User: This site centres on an aspartate in a helix, with a tyrosine beside it. The target is an MBL fold metallo-hydrolase from an unclassified Bacillus.

Target: MIEQLSLGFSNAFLLRGDKTIIVDTGRPGNETRILQALEQRNISPADVSLILLTHGHFDHFGSARALKQKLNVPVAIHHLDHVALQNGKDPALHPTRFTGKLLKLFLHGKTESFEPDIIIRSEFNLEDYGVSGRVIHTPGHTPGSLSIMLANHDVIIGDLLMGGHLGGILSSHIPNIHYFAEDIEQVHNSIHKVIGYQPNRVFVGHGGPLRAVDIKHAFHIPVDKVKL

Starting nanobody: DVQLVESGGGVVQPGGSLRLSCVASGYTPNIYIMGWYRQAPGKEREKVAHIIINSKTIYADSAKGRFTISRDESKNTVYLQMNSLRPEDTAAYYCRAANASGEGEYWGQGTLVTVSS

A model of the two together, with the target as the first chain:
């Protein structure tokens, strides 16, 4: 089961199974809101098995170090985004459009560096961490961007897409290309990869959730009428 | 290559206790997950308990409250303390070690636990 936590501009998620996995951690200081969400759900630190980072951007890994310490829990990230944690900041941002060029002028941040406990290089099975699902590589927004595919076909795709504008304040359910992407062609290939898994709900790092049919429409992917 | 050697199995009366040990040897730098599975005659192999990096533990429902898994990283050893044993706990117990993704897994040869009066 996926529970979305809105942290202001970005989202984090709780994956609830035999254990709880935290997906993304927002900006520095967001650990307080995440810890409060765990407490409100009677999820003890012993019930949290993993912090999984979808990619190496400041507004997604910003509270990971604090949560790792407070929960005594491992942090996982893809090897191609490992350097962002080592530097404690975003790599160079690549705008996809003029709005991104403007936002880049105001986006900066740095936090204390840390080492993740798990470096993901290929597909990653979540069964040993108490959740029925797997992690796949869906690059484009960053080289190390990951998506999580649950057994019930709900998916988290991080910032591969965003929902609407302004962190989801405007039209949050409408699929949109993120303001930044290192390789837009890879983004398109990764979207096709995700859609090929026949997702139910598509959760994103900003706004959402999105419907698969809306994504197919926005990117001109043929719509299958067979539902499972 | 990693080799896993289990020990501590045997015959015990209902209500008794056993402590299983599994020692990992060989090239072990990427082992993050160690744990125990069991297979009773005529049944499929099932998870009993495992421990992941930072000492997080996961138990099957049948083991909760009765079994305790622990790890000694200095000795590359994982233990399963089994208390309040029941006849349905009779099985071959296998040690598993795996990298963080669950790939590159290794299995021991098994140790037999028999619970009978």
């Amino acid at each position: 089961m996926i529970e979305q936590l809105s942290l202001g501009f970005s989202n984090a998620f709780l994956l609830r199974g035999d254990k709880t996995i935290i997906v993304d951690t927002g900006r520095p200081g967001n650990e307080t809101r995440i810890l409060q969400a765990l407490e409100q759900r009677n999820i003890s630190p012993a019930d949290v098995s993993l912090i999984l980072l979808t990619h190496g951007h400041f507004d997604h890994f910003g509270s990971a170090r604090a949560l790792k310490q407070k929960l005594n829990v491992p942090v996982a990230i893809h090897h191609l985004d490992h350097v962002a944690l080592q530097n404690g900041k975003d790599p160079a941002l690549h705008p996809t459009r003029f709005t991104g060029k403007l936002l880049k002028l105001f986006l900066h941040g740095k936090t204390e560096s840390f080492e993740p406990d798990i470096i993901i290089r290929s597909e990653f099975n979540l069964e040993d961490y108490g959740v029925s699902g797997r992690v796949i590589h869906t690059p484009g927004h960053t080289p190390g961007s990951l998506s999580i595919m649950l057994a019930n076909h709900d998916v988290i795709i991080g910032d591969l897409l965003m929902g609407g504008h302004l962190g989801g304040i405007l039209s949050s359910h409408i699929p949109n290309i993120h303001y930044f992407a290192e390789d837009i062609e890879q983004v398109h290939n990764s979207i096709h990869k995700v859609i090929g898994y026949q997702p139910n709900r598509v959760f994103v790092g900003h706004g959402g959730p999105l419907r698969a049919v809306d994504i197919k429409h926005a990117f001109h992917i043929p719509v299958d009428k067979v539902k499972l | 290559d990693v080799q896993l050697v289990e020990s501590g199995g045997g015959v015990v009366q209902p209500g008794g206790s056993l402590r299983l040990s599994c020692v990992a040897s060989g090239y072990t730098p990427n082992i993050y997950i160690m744990g125990w599975y069991r297979q009773a005659p005529g049944k499929e192999r099932e998870k009993v308990a495992h421990i992941i990096i930072n000492s997080k533990t996961i138990y099957a429902d049948s083991a909760k409250g009765r079994f305790t898994i622990s790890r000694d990283e200095s000795k590359n050893t994982v233990y399963l303390q089994m208390n309040s044993l029941r006849p349905e706990d009779t099985a071959a117990y296998y040690c598993r070690a795996a990298n963080a993704s669950g790939e590159g897994e290794y299995w021991g040869q098994g140790t037999l636990v028999t619970v009978s009066s």

How do the two meet?

Advisor: The structures and outcomes here are computed from predicted interfaces, not measured. Numbering runs sequentially along each chain, without an antibody scheme.

The aspartate, target D128, forms a salt bridge with binder R96 and touches binder I33 and H50. The tyrosine, Y129, lies against I52 and I58 of the binder's CDR2. Each design is compared with the template, meaning the best design so far.

User: What does T to N at position 57 do?

Advisor: Binder T57, in CDR2, hydrogen bonds through its backbone to target K19. The substitution is predicted to diminish binding. N57 holds no steady contact, and nearby binder residues lose packing against target S49, P74 and Y129. Threonine's branched side chain may help shape the loop.

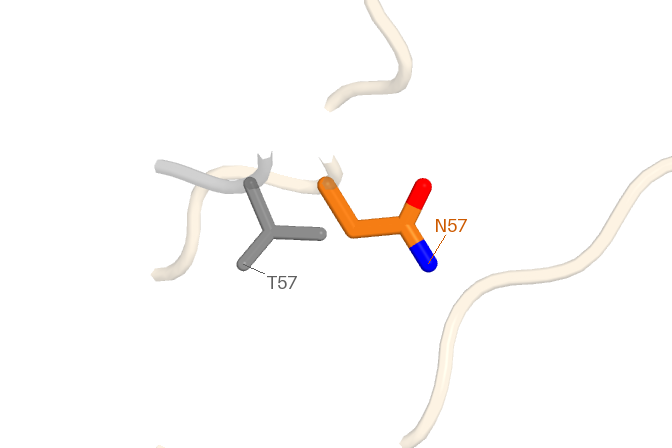
T to N at position 57, with no target residue near enough to draw; close-ups show old side chains in gray, new ones in orange and target residues in blue. Here and below, any dashes link polar atoms that lie close in one sampled model; some don't hold up in repeat predictions, and the text doesn't count them.

User: And Y to L at position 32?

Advisor: Binder Y32, in CDR1, rests against target I118. Predicted binding is about unchanged, and the template stays. L32 only grazes target D117, so the ring seems to add little in this pose.

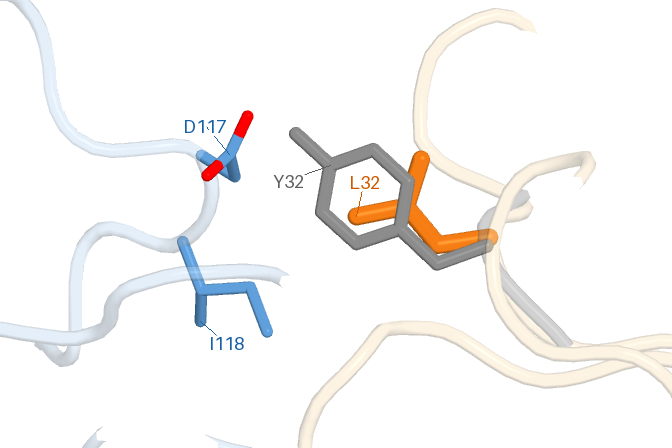
Y to L at position 32, with target D117 and I118.

User: What about S to T at position 101?

Advisor: Binder S101, in CDR3, touches target F124 and pairs backbones with N125. Threonine is predicted to boost binding, and this design becomes the template. T101 still touches F124 but loses the backbone hydrogen bond, so the contacts don't explain the gain.

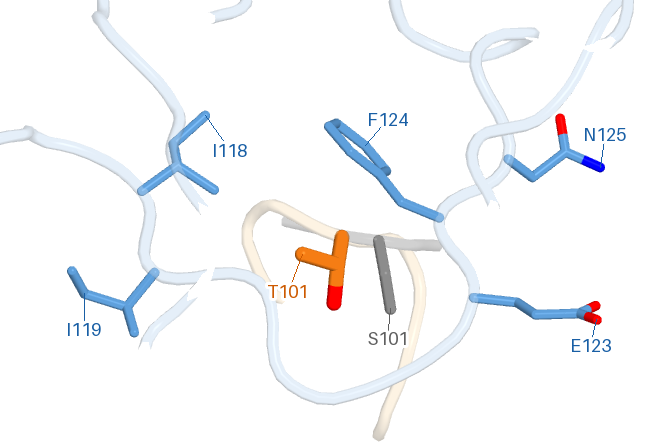
S to T at position 101, with target F124, N125 and their neighbours.

User: How does I to N at position 33 fare?

Advisor: In the template, CDR1's I33 lies against target D128 and Y129. The prediction is diminished binding. N33 hydrogen bonds to D128 but no longer touches Y129. That bond probably fails to repay the lost packing and the cost of stripping water from an amide.

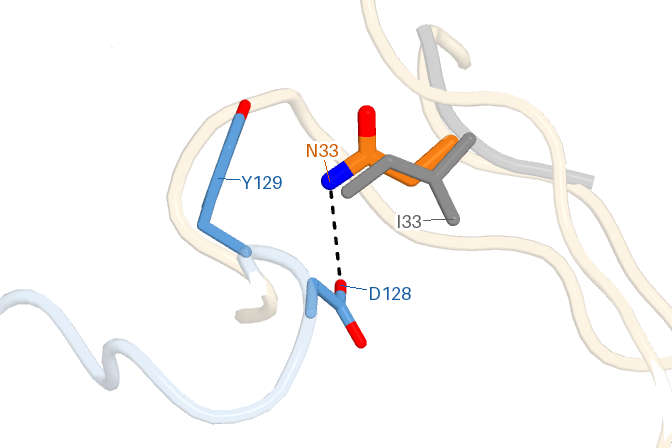
I to N at position 33, with target D128 and Y129.

User: What happens with I to P at position 58?

Advisor: Binder I58 sits against target K19 and Y129. Proline is predicted to diminish binding sharply. No reliable pose emerges, so new contacts can't be assigned. Proline restricts the backbone and lacks an amide hydrogen, which may distort this end of CDR2.

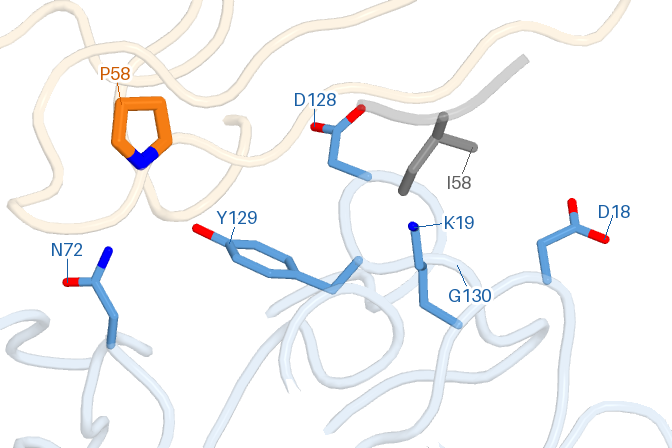
I to P at position 58, laid onto the earlier pose, with target residues including K19 and Y129.

User: And R to D at position 96?

Advisor: R96, in CDR3, makes the salt bridge to target D128. Reversing its charge is predicted to diminish binding greatly, and the binder can't be placed with confidence. The likely cause is repulsion between carboxylates where opposite charges pair in the template.

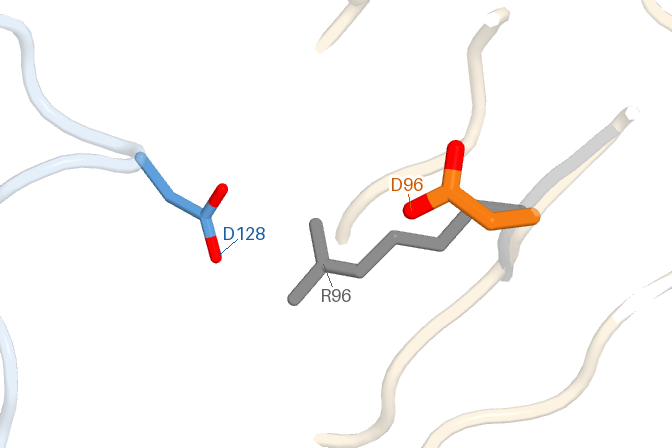
R to D at position 96, laid onto the earlier pose, with target D128.

User: What about H to K at position 50, A to R at 100 and T to N at 101 together?

Advisor: CDR2's H50 touches target D128 and hydrogen bonds to its backbone. In CDR3, A100 touches target I118 and bonds through its backbone to Y129, while T101 meets target F124. Together the substitutions are predicted to diminish binding markedly.

Binder K50 forms a salt bridge with D128, R100 adds a bond to target D117's backbone, and N101 stays on F124. Binder K47 also pairs with target D18. These favorable-looking contacts don't explain the loss, and no single substitution can be blamed.

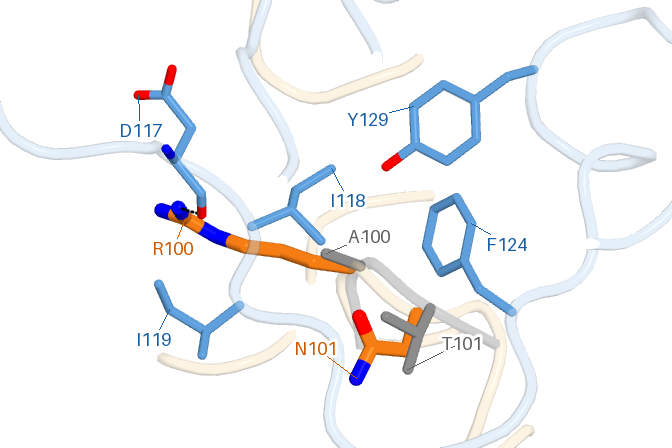
A to R at position 100 and T to N at 101, with target D117, I118, I119, F124 and Y129.

User: How about I to F at position 58?

Advisor: Binder I58 still touches target K19 and Y129. Phenylalanine is predicted to boost binding and joins T101 in the template. F58 keeps those partners and also reaches target S49 and D128, suggesting that the broader ring fills this surface better.

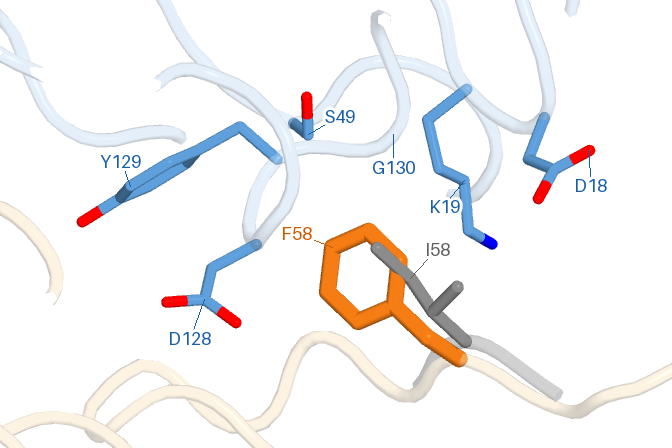
I to F at position 58, with target residues including K19, S49, D128 and Y129.

User: What comes of I to V at position 33, K to T at 56 and A to N at 100?

Advisor: Binder I33 now touches target D128, and CDR2's K56 hydrogen bonds to the target backbone at P45, V48 and L71. Binder A100 meets target I118 and Y129. A boost in binding is predicted, and all three enter the template.

The pose shifts. V33 lies against target D128 and Y129, while T56 touches target K19 and S49 and bonds to V48's backbone. N100 nestles against target F124 and Y129, pairs backbones with N125, and hydrogen bonds to D128 and Y129. Binder Y32 gains target F124 and a bond to I119's backbone, though binder T57 and T101 lose their contacts. The network around N100 may help, but the credit belongs to the set.

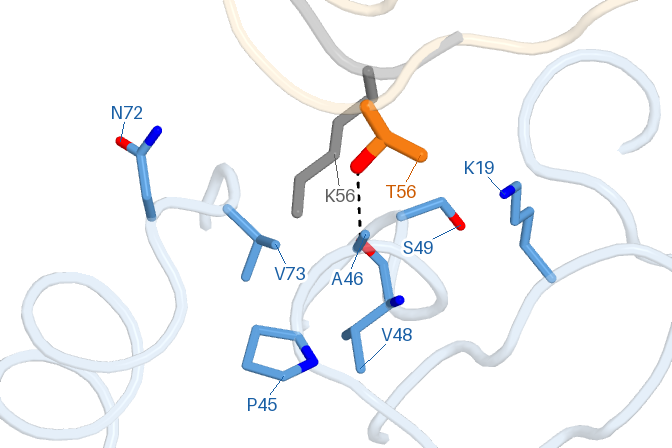
K to T at position 56, with target residues including K19, P45, V48 and S49.

User: And Y to P at position 32, I to L at 53 and N to G at 54?

Advisor: Binder Y32 engages target I118, I119 and F124. In CDR2, I53 touches target P74, D117 and I118, and N54 brushes target N72. This combination is predicted to diminish binding. P32 retains only I118 and L53 only P74, while G54's backbone bonds to N72. Binder N100 also loses target Y129. The thinner packing plausibly outweighs the new bond.

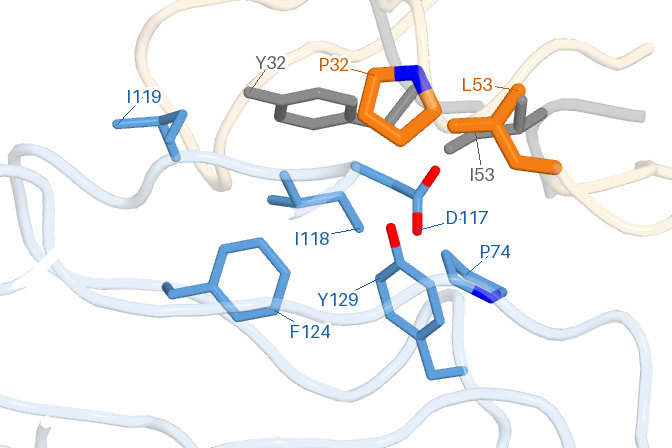
Y to P at position 32 and I to L at 53, with target residues including P74, I118 and F124.

User: What about Y to S at position 32, T to K at 56 and F to I at 58?

Advisor: Binder Y32 has those same partners, T56 meets target K19, V48 and S49, and F58 covers target K19, S49, Y129 and G130. Binding is predicted to diminish steeply.

In a shifted pose, S32 only skims target Y129, and K56 and I58 resume their starting contacts. Binder N100 loses target F124, N125 and D128. Removing both aromatic rings may unseat the arrangement that supports N100, though the effects can't be separated.

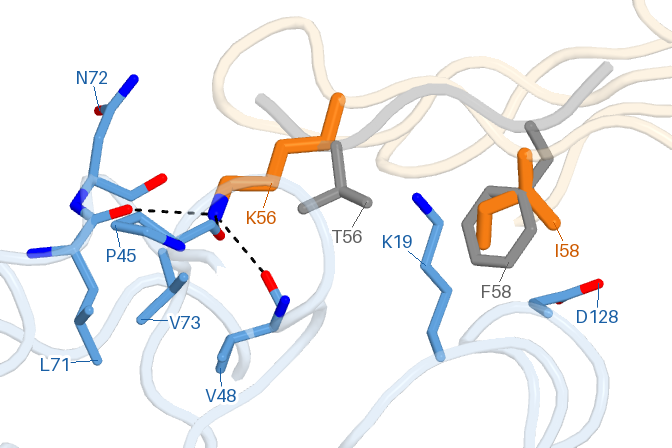
T to K at position 56 and F to I at 58, with target residues including K19, P45, V48 and L71.

User: What does E to D at position 103 do?

Advisor: E103, in CDR3, has no steady target contact. The shorter acid is predicted to diminish binding. D103 just brushes target S122, and the pose shifts. Binder Y32 trades target I119 and F124 for D117, and binder T56 loses its bond to target V48. The effect is probably indirect, through loop shape.

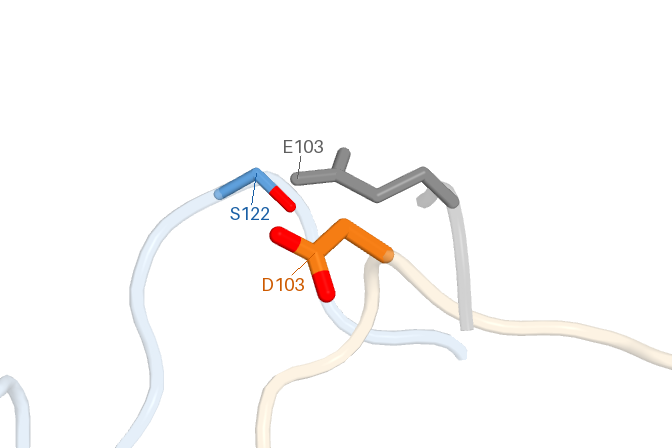
E to D at position 103, with the old binder laid onto the new pose beside target S122.

User: How do Y to P at position 32, S to A at 55 and T to I at 56 fare?

Advisor: Binder Y32 meets target I118, I119 and F124, CDR2's S55 grazes target N72, V73 and P74, and binder T56 meets target K19, V48 and S49. Diminished binding is the prediction. P32 keeps only I118, and A55 grazes only N72. I56 preserves the packing but has no hydroxyl to bond with V48. Losing hydrogen bonds to the target's backbone may contribute.

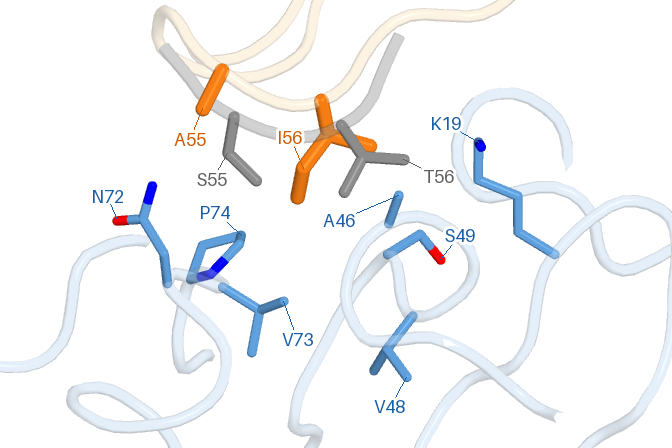
T to I at position 56 and S to A at 55, with target residues including K19, V48, S49 and N72.

User: And G to N at position 104?

Advisor: G104, in CDR3, makes no lasting contact with the target. Asparagine there is predicted to diminish binding severely. N104 makes none either, yet binder Y32 loses target F124, and binder T56 loses target V48 and S49, while bonds to the target backbone appear at D117 and N72. Glycine may allow a loop shape that asparagine disturbs.

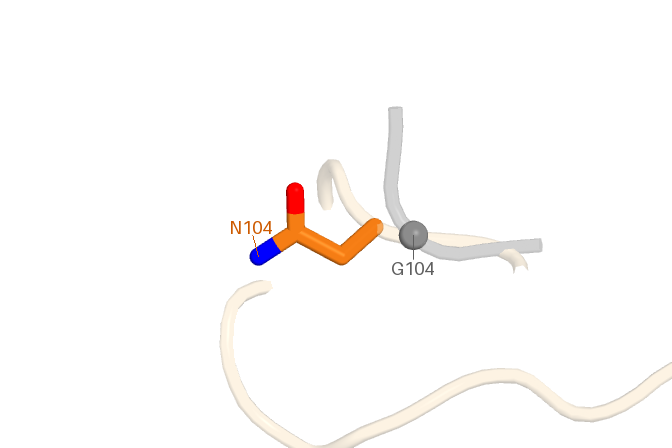
G to N at position 104, with no target residue near enough to draw.

User: Which design is best overall?

Advisor: It is the template carrying V33, T56, F58, N100 and T101. These substitutions together are predicted to boost binding greatly over the start, with a confidently modelled interface.

Final nanobody: DVQLVESGGGVVQPGGSLRLSCVASGYTPNIYVMGWYRQAPGKEREKVAHIIINSTTFYADSAKGRFTISRDESKNTVYLQMNSLRPEDTAAYYCRAANNTGEGEYWGQGTLVTVSS

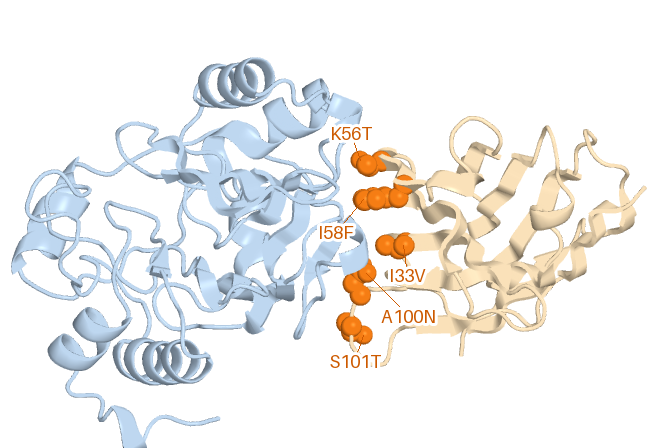
The final complex, with the target pale blue, the binder pale orange and side chains that differ from the start as orange spheres.

User: What does this target want from a binder?

Advisor: The predictions favor surrounding target D128 and Y129 with a positive arginine at binder position 96, a nonpolar side chain at 33 and an aromatic ring at 58. Histidine at 50 and asparagine at 100 supply hydrogen bonds there, though neither is tested alone. On the flanks, the best design sets tyrosine 32 against target I118 and F124, isoleucines 52 and 53 against target P74, and a small hydroxyl-bearing residue at 56 by target V48's backbone. Threonine is favored at 57 and 101, despite little direct contact in the final pose.

The predictions argue against an acid at 96, proline at 58 and an amide at 33. They also favor keeping binder E103 and G104, which seem to support the interface indirectly.